Designing a nanobody against a toprim domain-containing protein

How does a binder grip a surface where charged and oily side chains sit side by side? Hydrophobic groups gain from being covered, while charges give up their water reluctantly and need partners in return. That is the problem posed by our site, a patch of helix, strand and loop on a toprim domain-containing protein from Lentilactobacillus hilgardii.

Here is the target: MLGEPINIYFFESPIDSLSYLSLNQSLKDSWLVSLEGGNIQKIGVFLENALRELKPKGKVLSSINICFDRDQAGEKFLDQTIRMYEGTKITFTDKRPKPIEGKTKTDWNDILKEEKNRKKNITL

Here is the starting nanobody: EVQLAESGGGLVEPGGSLRLSCAASGRISNILIVGWGRQAPGKQRELVATIYSGGTIDYVDSVKGRFTISRDNAKNTVYLQMNSLKPEDTAVYYCNAEQSPFNPGGDESWGQGTQVTVSS

The two are predicted to dock like this:
């Protein structure tokens, strides 16, 4: 957790959250939360905890970011999350990793590995 | 848009009980945070009990064990059961709803208030 939960990022696994942090080392005032295999019911718990921390300080959330894997399961989790909050003023930002050419699924750890390989090839 | 109407206030002796009700114009199951605040004469309004859409409940320490917040989604109503009332609980009690976690001071609604007086 990086300071106050002004921004919250939800991942399927801890390794993806660490990969995202490695790719975005300037992050501040953010909670990076792993749902451990798509337990989307925990999203509500962490949103409530973030609000309980921010409200006494007179602060609000800036963003709620969904960083699930770009695959069939991740798309299902995103759809279920949106449906869970239908009719509310809670909105989500899609921060799922972009597809990698030649791969049928992508997680944020794949993006980190791709970035490290690209940098190695450039130096050569 | 949510409109809130409180009822159930009145005059009660120390140690007595009251049950406050808050009728909402919107579905309370879609509201992020509902709760009760109070304002005693010459004091700032304070939240005393809060219930989140996921079911988490918070109380301020001065009312823990004496007050119980609940909601009935079918009746679109929030309740505050107040037991073991003390003179320091005397205040105007307001129902509160917050619909958005993102907008400072926006989408927050308060009712008109209901007077609770605890006196011998």
């Amino acid at each position: 957790m990086l300071g106050e939960p002004i921004n919250i990022y939800f991942f399927e696994s801890p390794i993806d959250s660490l990969s995202y942090l490695s790719l975005n080392q300037s992050l501040k005032d953010s909670w990076l939360v792993s749902l451990e295999g798509g337990n989307i019911q925990k999203i509500g718990v962490f949103l409530e905890n973030a609000l309980r921390e921010l409200k006494p300080k007179g602060k609000v959330l800036s963003s709620i970011n969904i960083c699930f894997d770009r695959d069939q399961a991740g798309e299902k989790f995103l759809d279920q999350t949106i449906r869970m909050y239908e009719g509310t003023k809670i909105t989500f930002t899609d921060k799922r990793p972009k597809p990698i050419e030649g791969k049928t699924k992508t997680d944020w750890n794949d993006i980190l590995k791709e970035e490290k390989n690209r940098k190695k090839n450039i130096t050569l | 848009e949510v409109q809130l109407a409180e009822s159930g206030g009145g005059l009660v002796e120390p140690g007595g009980s009251l049950r406050l009700s808050c009728a909402a114009s919107g579905r309370i199951s879609n509201i992020l945070i509902v709760g009760w605040g109070r304002q005693a004469p010459g004091k700032q309004r304070e939240l005393v009990a809060t219930i989140y859409s996921g079911g988490t409940i918070d109380y301020v320490d001065s009312v823990k064990g004496r007050f119980t917040i609940s909601r009935d989604n079918a009746k679109n109503t929030v309740y505050l059961q107040m037991n073991s009332l003390k003179p320091e609980d005397t205040a105007v009690y307001y129902c509160n709803a917050e619909q958005s976690p993102f907008n400072p001071g926006g989408d927050e609604s308060w009712g008109q208030g209901t007077q609770v007086t605890v006196s011998s």

Numbering runs sequentially along each chain, without an antibody scheme. Every structure and outcome here is computed, and none has been confirmed by experiment. Each step makes one substitution in the template, meaning the best binder so far. At the outset, the nanobody cannot be placed on the target with any confidence.

Step 1. Variant Asn30→Asp, set against the target, shows essentially no change in predicted affinity. The substitution adds a negative charge to CDR1 while keeping the side chain's size. Neither version settles into a reliable pose, so we have no contacts to interpret, and the template keeps Asn30.

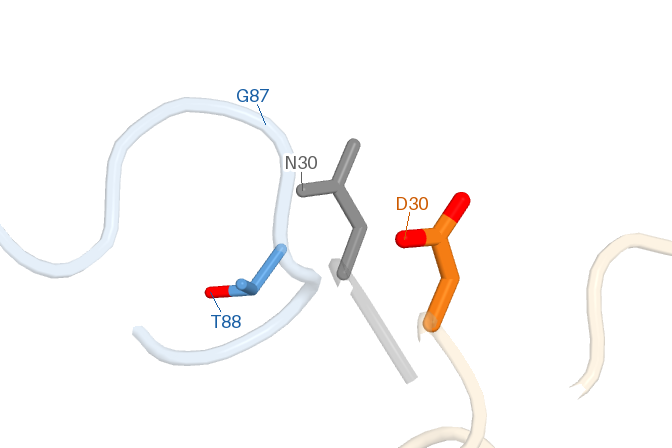
Asn30→Asp, with the old side chain in gray, the new one in orange, and target Gly87 and Thr88 in blue. The close-ups each come from a single predicted structure, whose polar contacts are dashed; the text follows the consensus of the predictions, so the two can differ.

Step 2. The Gly54→Arg variant's engagement with the target is predicted to intensify. A credible pose appears, in which this CDR2 arginine lies against target Gly44, Val45 and Glu48 and its backbone forms a hydrogen bond to Glu48. The long side chain plausibly covers helical surface that glycine cannot reach. Arg54 joins the template.

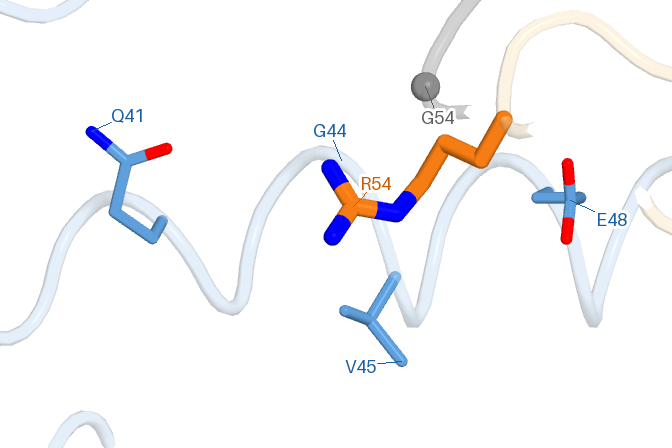
Gly54→Arg beside target Gln41, Gly44, Val45 and Glu48.

Step 3. Tyr52→Ala: a far worse binder, by prediction. In the template, this CDR2 tyrosine rests on target Glu48, Leu51 and Arg52. An aromatic ring can cover both a leucine and the carbon stems of charged residues, which a methyl group probably cannot. With alanine, no dependable pose remains, and we keep the tyrosine.

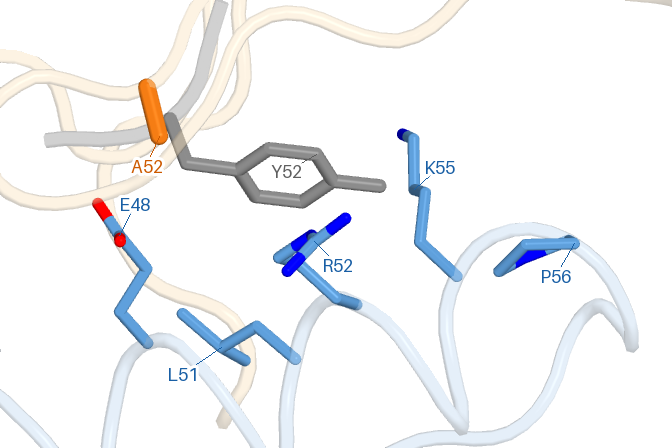
Tyr52→Ala laid onto the earlier pose, with target Glu48, Leu51, Arg52 and Lys55.

Step 4. In the Asp58→Asn variant, the modelled interaction with the target is greatly weakened. Binder Asp58, in CDR2, forms a salt bridge with target Arg52. Asparagine has nearly the same shape but is neutral, and the variant cannot be placed reliably. The charge itself therefore seems to matter, and Asp58 stays.

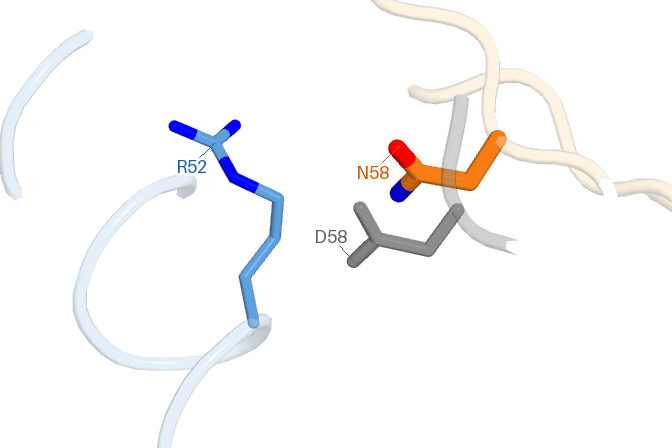
Asp58→Asn beside target Arg52.

Step 5. The complex with the binder bearing Phe102→Leu is expected to be about as tight as the template's. This CDR3 phenylalanine lies across target Leu61, Ser62, Ser63, Ile64 and Ile90. Leucine gives up Ser62 and Ile90 but reaches Thr91, while binder Asn30 gains a hydrogen bond to the backbone of target Gly87. The patch apparently accepts either hydrophobic side chain. The template retains Phe102.

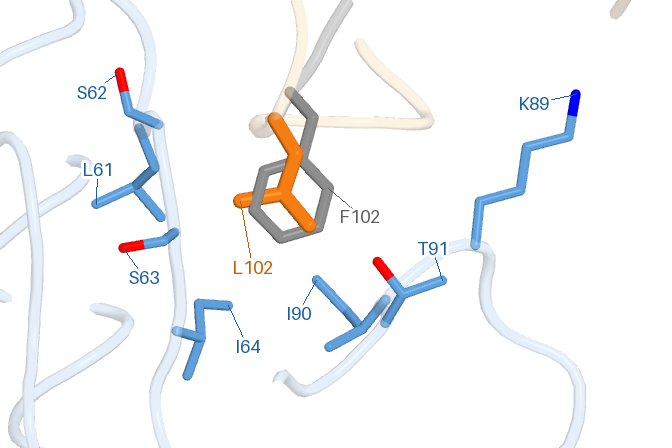
Phe102→Leu among target Leu61, Ser62, Ser63, Ile64, Ile90 and Thr91.

Step 6. Variant Pro101→Val shows a loss in computed affinity. The CDR3 proline touches target Leu61 and Ile90 and makes a backbone-to-backbone hydrogen bond with Leu61. Valine keeps that bond but trades the packing against Leu61 for target Leu51. Elsewhere, despite some new contacts, binder Tyr52 loses target Leu51 and binder Leu47 loses target Lys55. Proline's ring may hold the loop in a shape that suits the wider interface, and it stays.

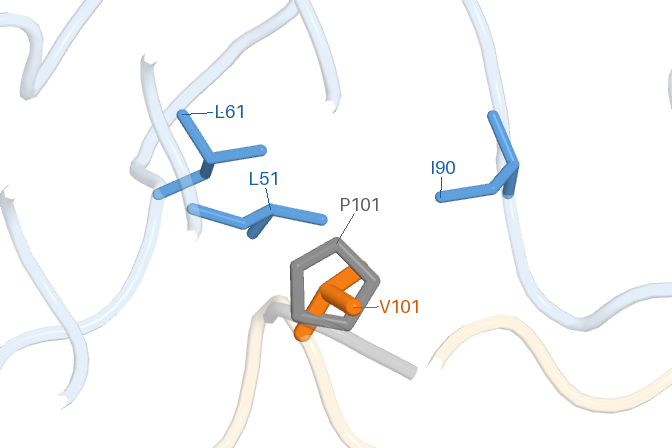
Pro101→Val with target Leu51, Leu61 and Ile90.

Step 7. The Tyr52→Arg variant's engagement with the target is predicted to fade sharply. The ring that covers target Glu48, Leu51 and Arg52 is gone, and no trustworthy pose emerges. Arginine could in principle pair with the glutamate, but it lacks the broad aromatic face and may be repelled by the target's own Arg52. The template is unchanged.

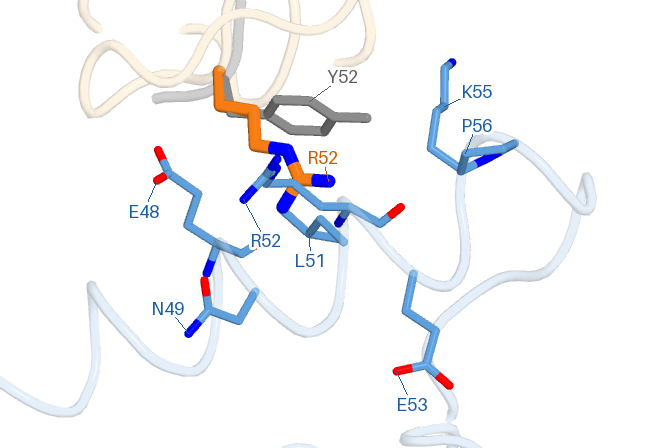
Binder Tyr52→Arg laid onto the earlier pose, with target Glu48, Leu51, Arg52 and Lys55.

Step 8. Pro101→Trp: a worse binder in the prediction. The backbone hydrogen bond with target Leu61 again survives, but tryptophan leans on target Leu51 and abandons the packing against Leu61 and Ile90. As with valine, being hydrophobic seems no replacement for proline's particular shape. We keep Pro101.

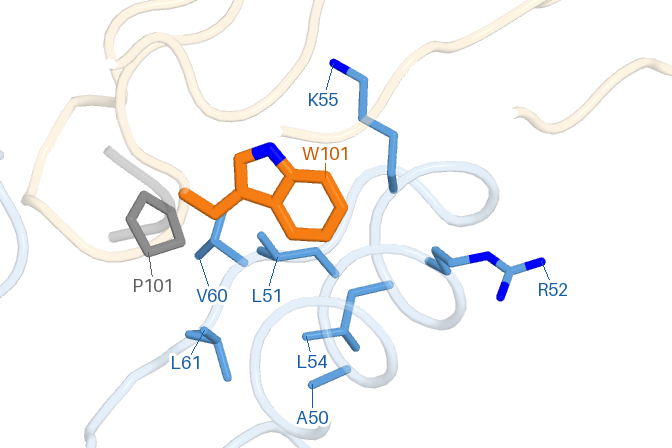
Pro101→Trp near target Leu51, Lys55, Val60 and Leu61.

Step 9. In the Tyr52→Ile variant, the computed interaction is weakened. Isoleucine keeps target Glu48 and picks up Gly44, but lets go of Leu51 and Arg52. The whole pose shifts: binder Leu32 moves from target Leu51 to Tyr85, and binder Ile33 and Leu47 lose target Lys55. A branched aliphatic group apparently cannot seat the binder as the flat ring does, so Tyr52 remains.

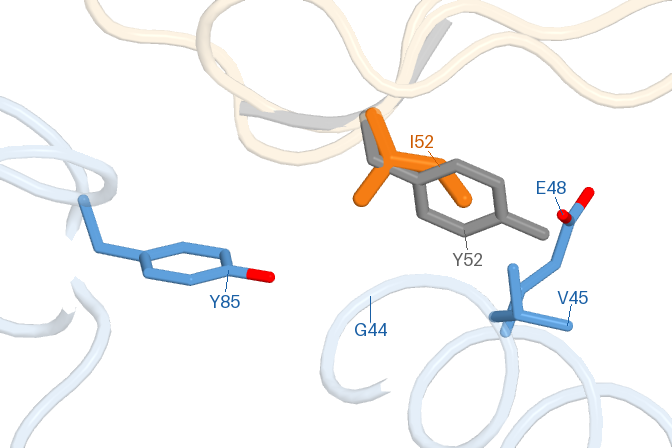
Tyr52→Ile, with the old binder laid onto the new pose, near target Gly44, Val45, Glu48 and Tyr85.

Step 10. The complex with the binder bearing Ser100→Asp is predicted to be looser than the template's. Both residues at this CDR3 position touch target Lys89, but aspartate forms no salt bridge with it. Binder Leu32 and Tyr52 also lose target Leu51. The new charge may be shedding water without adequate compensation. Ser100 stays.

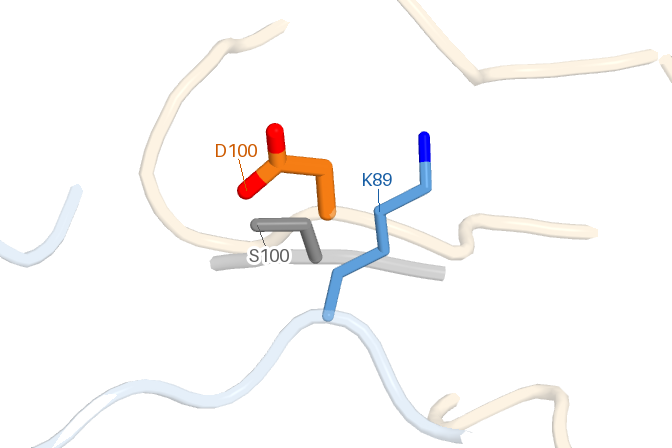
Ser100→Asp beside target Lys89.

Step 11. Variant Thr56→Ser shows a gain in predicted affinity. Removing a methyl group in CDR2 preserves the hydrogen bond to target Glu48 and gives up contact with target Arg52. Nearby, binder Arg54 exchanges its packing against target Val45 and Glu48 for Tyr85 and a hydrogen bond to Gln41, while binder Asn30 reaches target Gly87. The benefit may be indirect, with the smaller residue letting the loop settle. Ser56 joins the template.

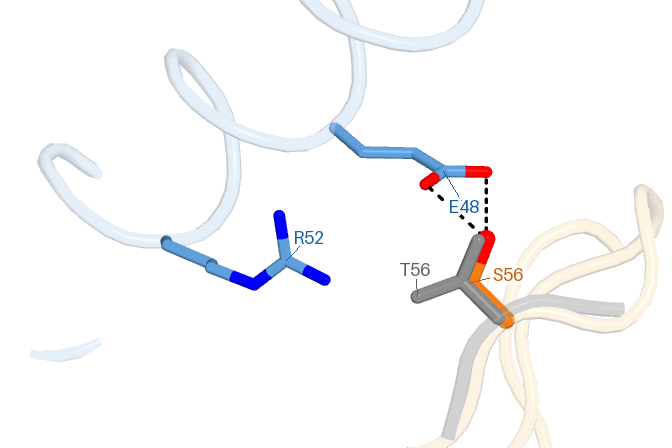
Thr56→Ser, with the old binder laid onto the new pose, beside target Glu48 and Arg52.

Step 12. The Tyr52→Leu variant's engagement with the target is expected to fall away steeply. In the current template the tyrosine lies on target Glu48 and Arg52, and with leucine the binder has no convincing placement. This again suggests that the position needs the ring's shape or reach, beyond simple hydrophobicity. We keep Tyr52.

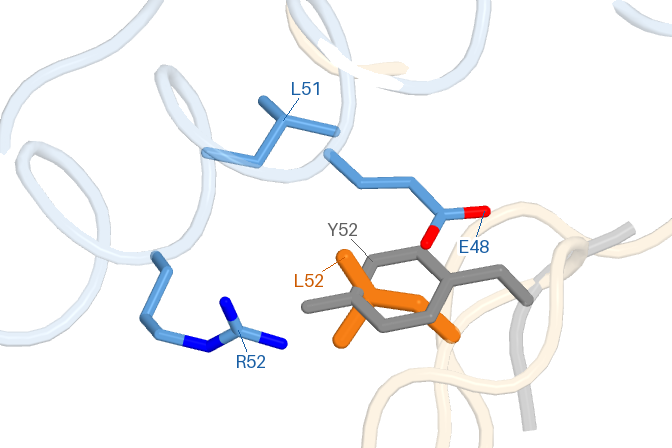
Tyr52→Leu with target Glu48, Leu51 and Arg52.

Step 13. Ser53→Ala: a worse binder, as computed. This CDR2 serine only grazes target Tyr85 and Thr88, and alanine makes no lasting contact, although binder Ile33 gains target Leu51. Such small differences do not really explain the loss. The template stands.

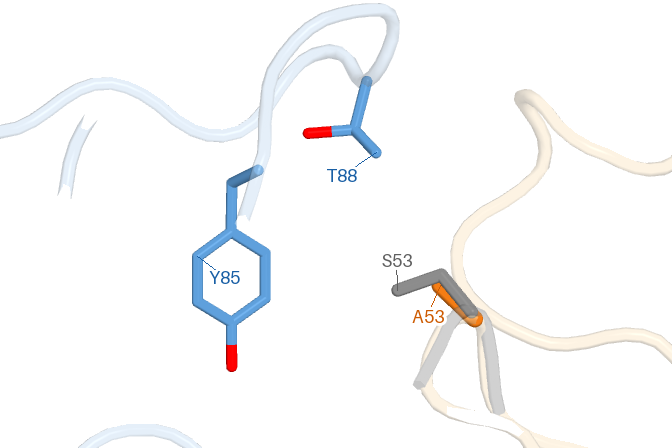
Ser53→Ala near target Tyr85 and Thr88.

Step 14. In the Arg54→Leu variant, the predicted interaction is weakened. The template's arginine forms a hydrogen bond to target Gln41 and a salt bridge with Glu48, and rests on Gly44 and Tyr85. Leucine offers only nonpolar contact with target Met84 and Tyr85. Arginine's combination of length and polarity probably suits the helix better, and it stays.

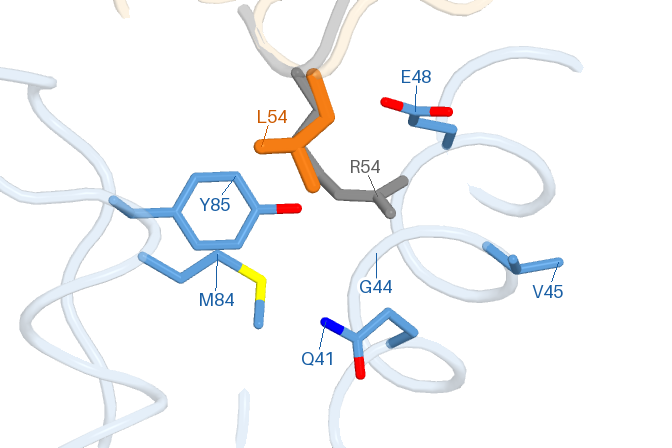
Arg54→Leu among target Gln41, Gly44, Glu48, Met84 and Tyr85.

Step 15. The complex with the binder bearing Asn96→Asp is modelled as looser than the template's. Asparagine, at the base of CDR3, just brushes target Lys55, whereas aspartate forms a salt bridge with it. However, binder Arg54 leaves target Gln41 and Tyr85 for Val45 and Glu48, and binder Asp58 loses its packing against target Arg52. Those changes, or the cost of burying a charge, may outweigh the new ion pair. We keep Asn96.

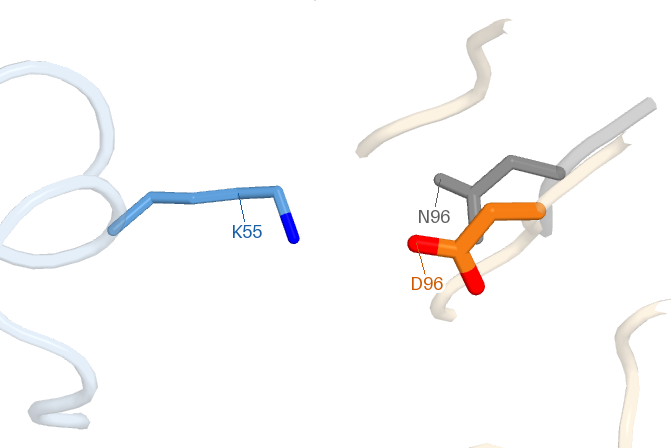
Asn96→Asp beside target Lys55.

Step 16. Variant Leu32→Val shows no appreciable change in computed affinity. Both side chains at this CDR1 position touch target Leu51 and Ile90, so the shorter one appears sufficient. Binder Arg54 rearranges again, exchanging its salt bridge with target Glu48 for a backbone hydrogen bond, with no evident net effect. The template retains Leu32.

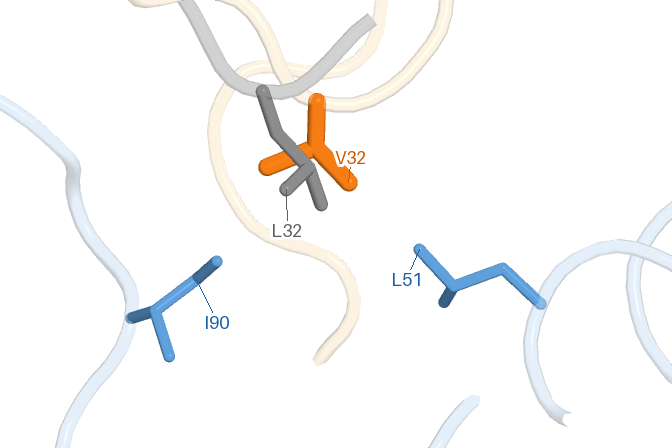
Leu32→Val with target Leu51 and Ile90.

Step 17. The Ser53→Pro variant's engagement with the target is predicted to intensify. Where serine skims target Tyr85 and Thr88, proline sits against target Leu51, and binder Tyr52 extends to target Lys55. Binder Arg54 gains target Val45 and a backbone hydrogen bond to Glu48, while losing its salt bridge and its bond to Gln41, so neither of those seems essential. Unlike alanine, proline finds a hydrophobic partner, and it may also stiffen CDR2. Pro53 is carried forward.

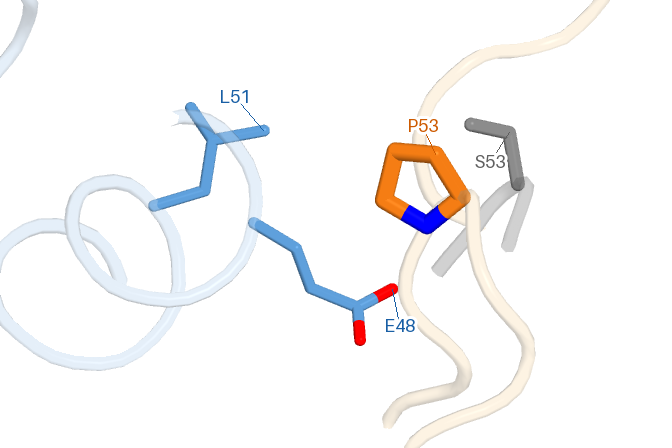
Ser53→Pro, with the old binder laid onto the new pose, beside target Glu48 and Leu51.

The best design overall combines Ser53→Pro, Gly54→Arg and Thr56→Ser, all in CDR2. It is predicted to bind far better than the starting nanobody, with moderate confidence in the modelled interface.

Here is its sequence: EVQLAESGGGLVEPGGSLRLSCAASGRISNILIVGWGRQAPGKQRELVATIYPRGSIDYVDSVKGRFTISRDNAKNTVYLQMNSLKPEDTAVYYCNAEQSPFNPGGDESWGQGTQVTVSS

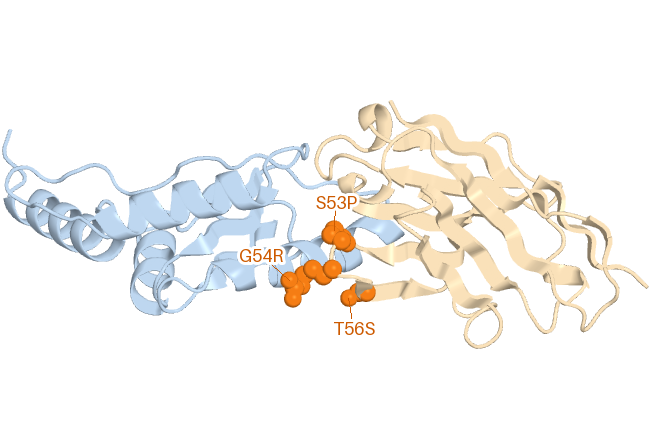
The final complex, with the target in pale blue, the binder in pale orange, and the side chains that differ from the start as orange spheres.

So what does this target want? Along its helix, the predictions favor a CDR2 that covers hydrophobic surface and also supplies polar partners. Binder Tyr52 spreads over target Glu48, Leu51, Arg52 and Lys55, while binder Pro53 adds to the cover on Leu51. Binder Arg54 reaches along target Gly44, Val45 and Glu48, the small Ser56 offers that glutamate a hydrogen bond, and the negative Asp58 pairs with target Arg52.

Beside the helix, the predictions favor proline at binder position 101 against target Leu61 and Ile90, phenylalanine or leucine at 102, and leucine or valine at 32. Binder Glu98 and Glu108 pair with target Lys55, and binder Asp107 with target Lys89, although no substitution tests their value.

The predictions argue most strongly against replacing Tyr52 with a small, aliphatic or positive residue, and against neutralizing Asp58. They also disfavor alanine at binder position 53, leucine at 54, valine or tryptophan at 101, and aspartate at 96 or 100, even with a target lysine close by.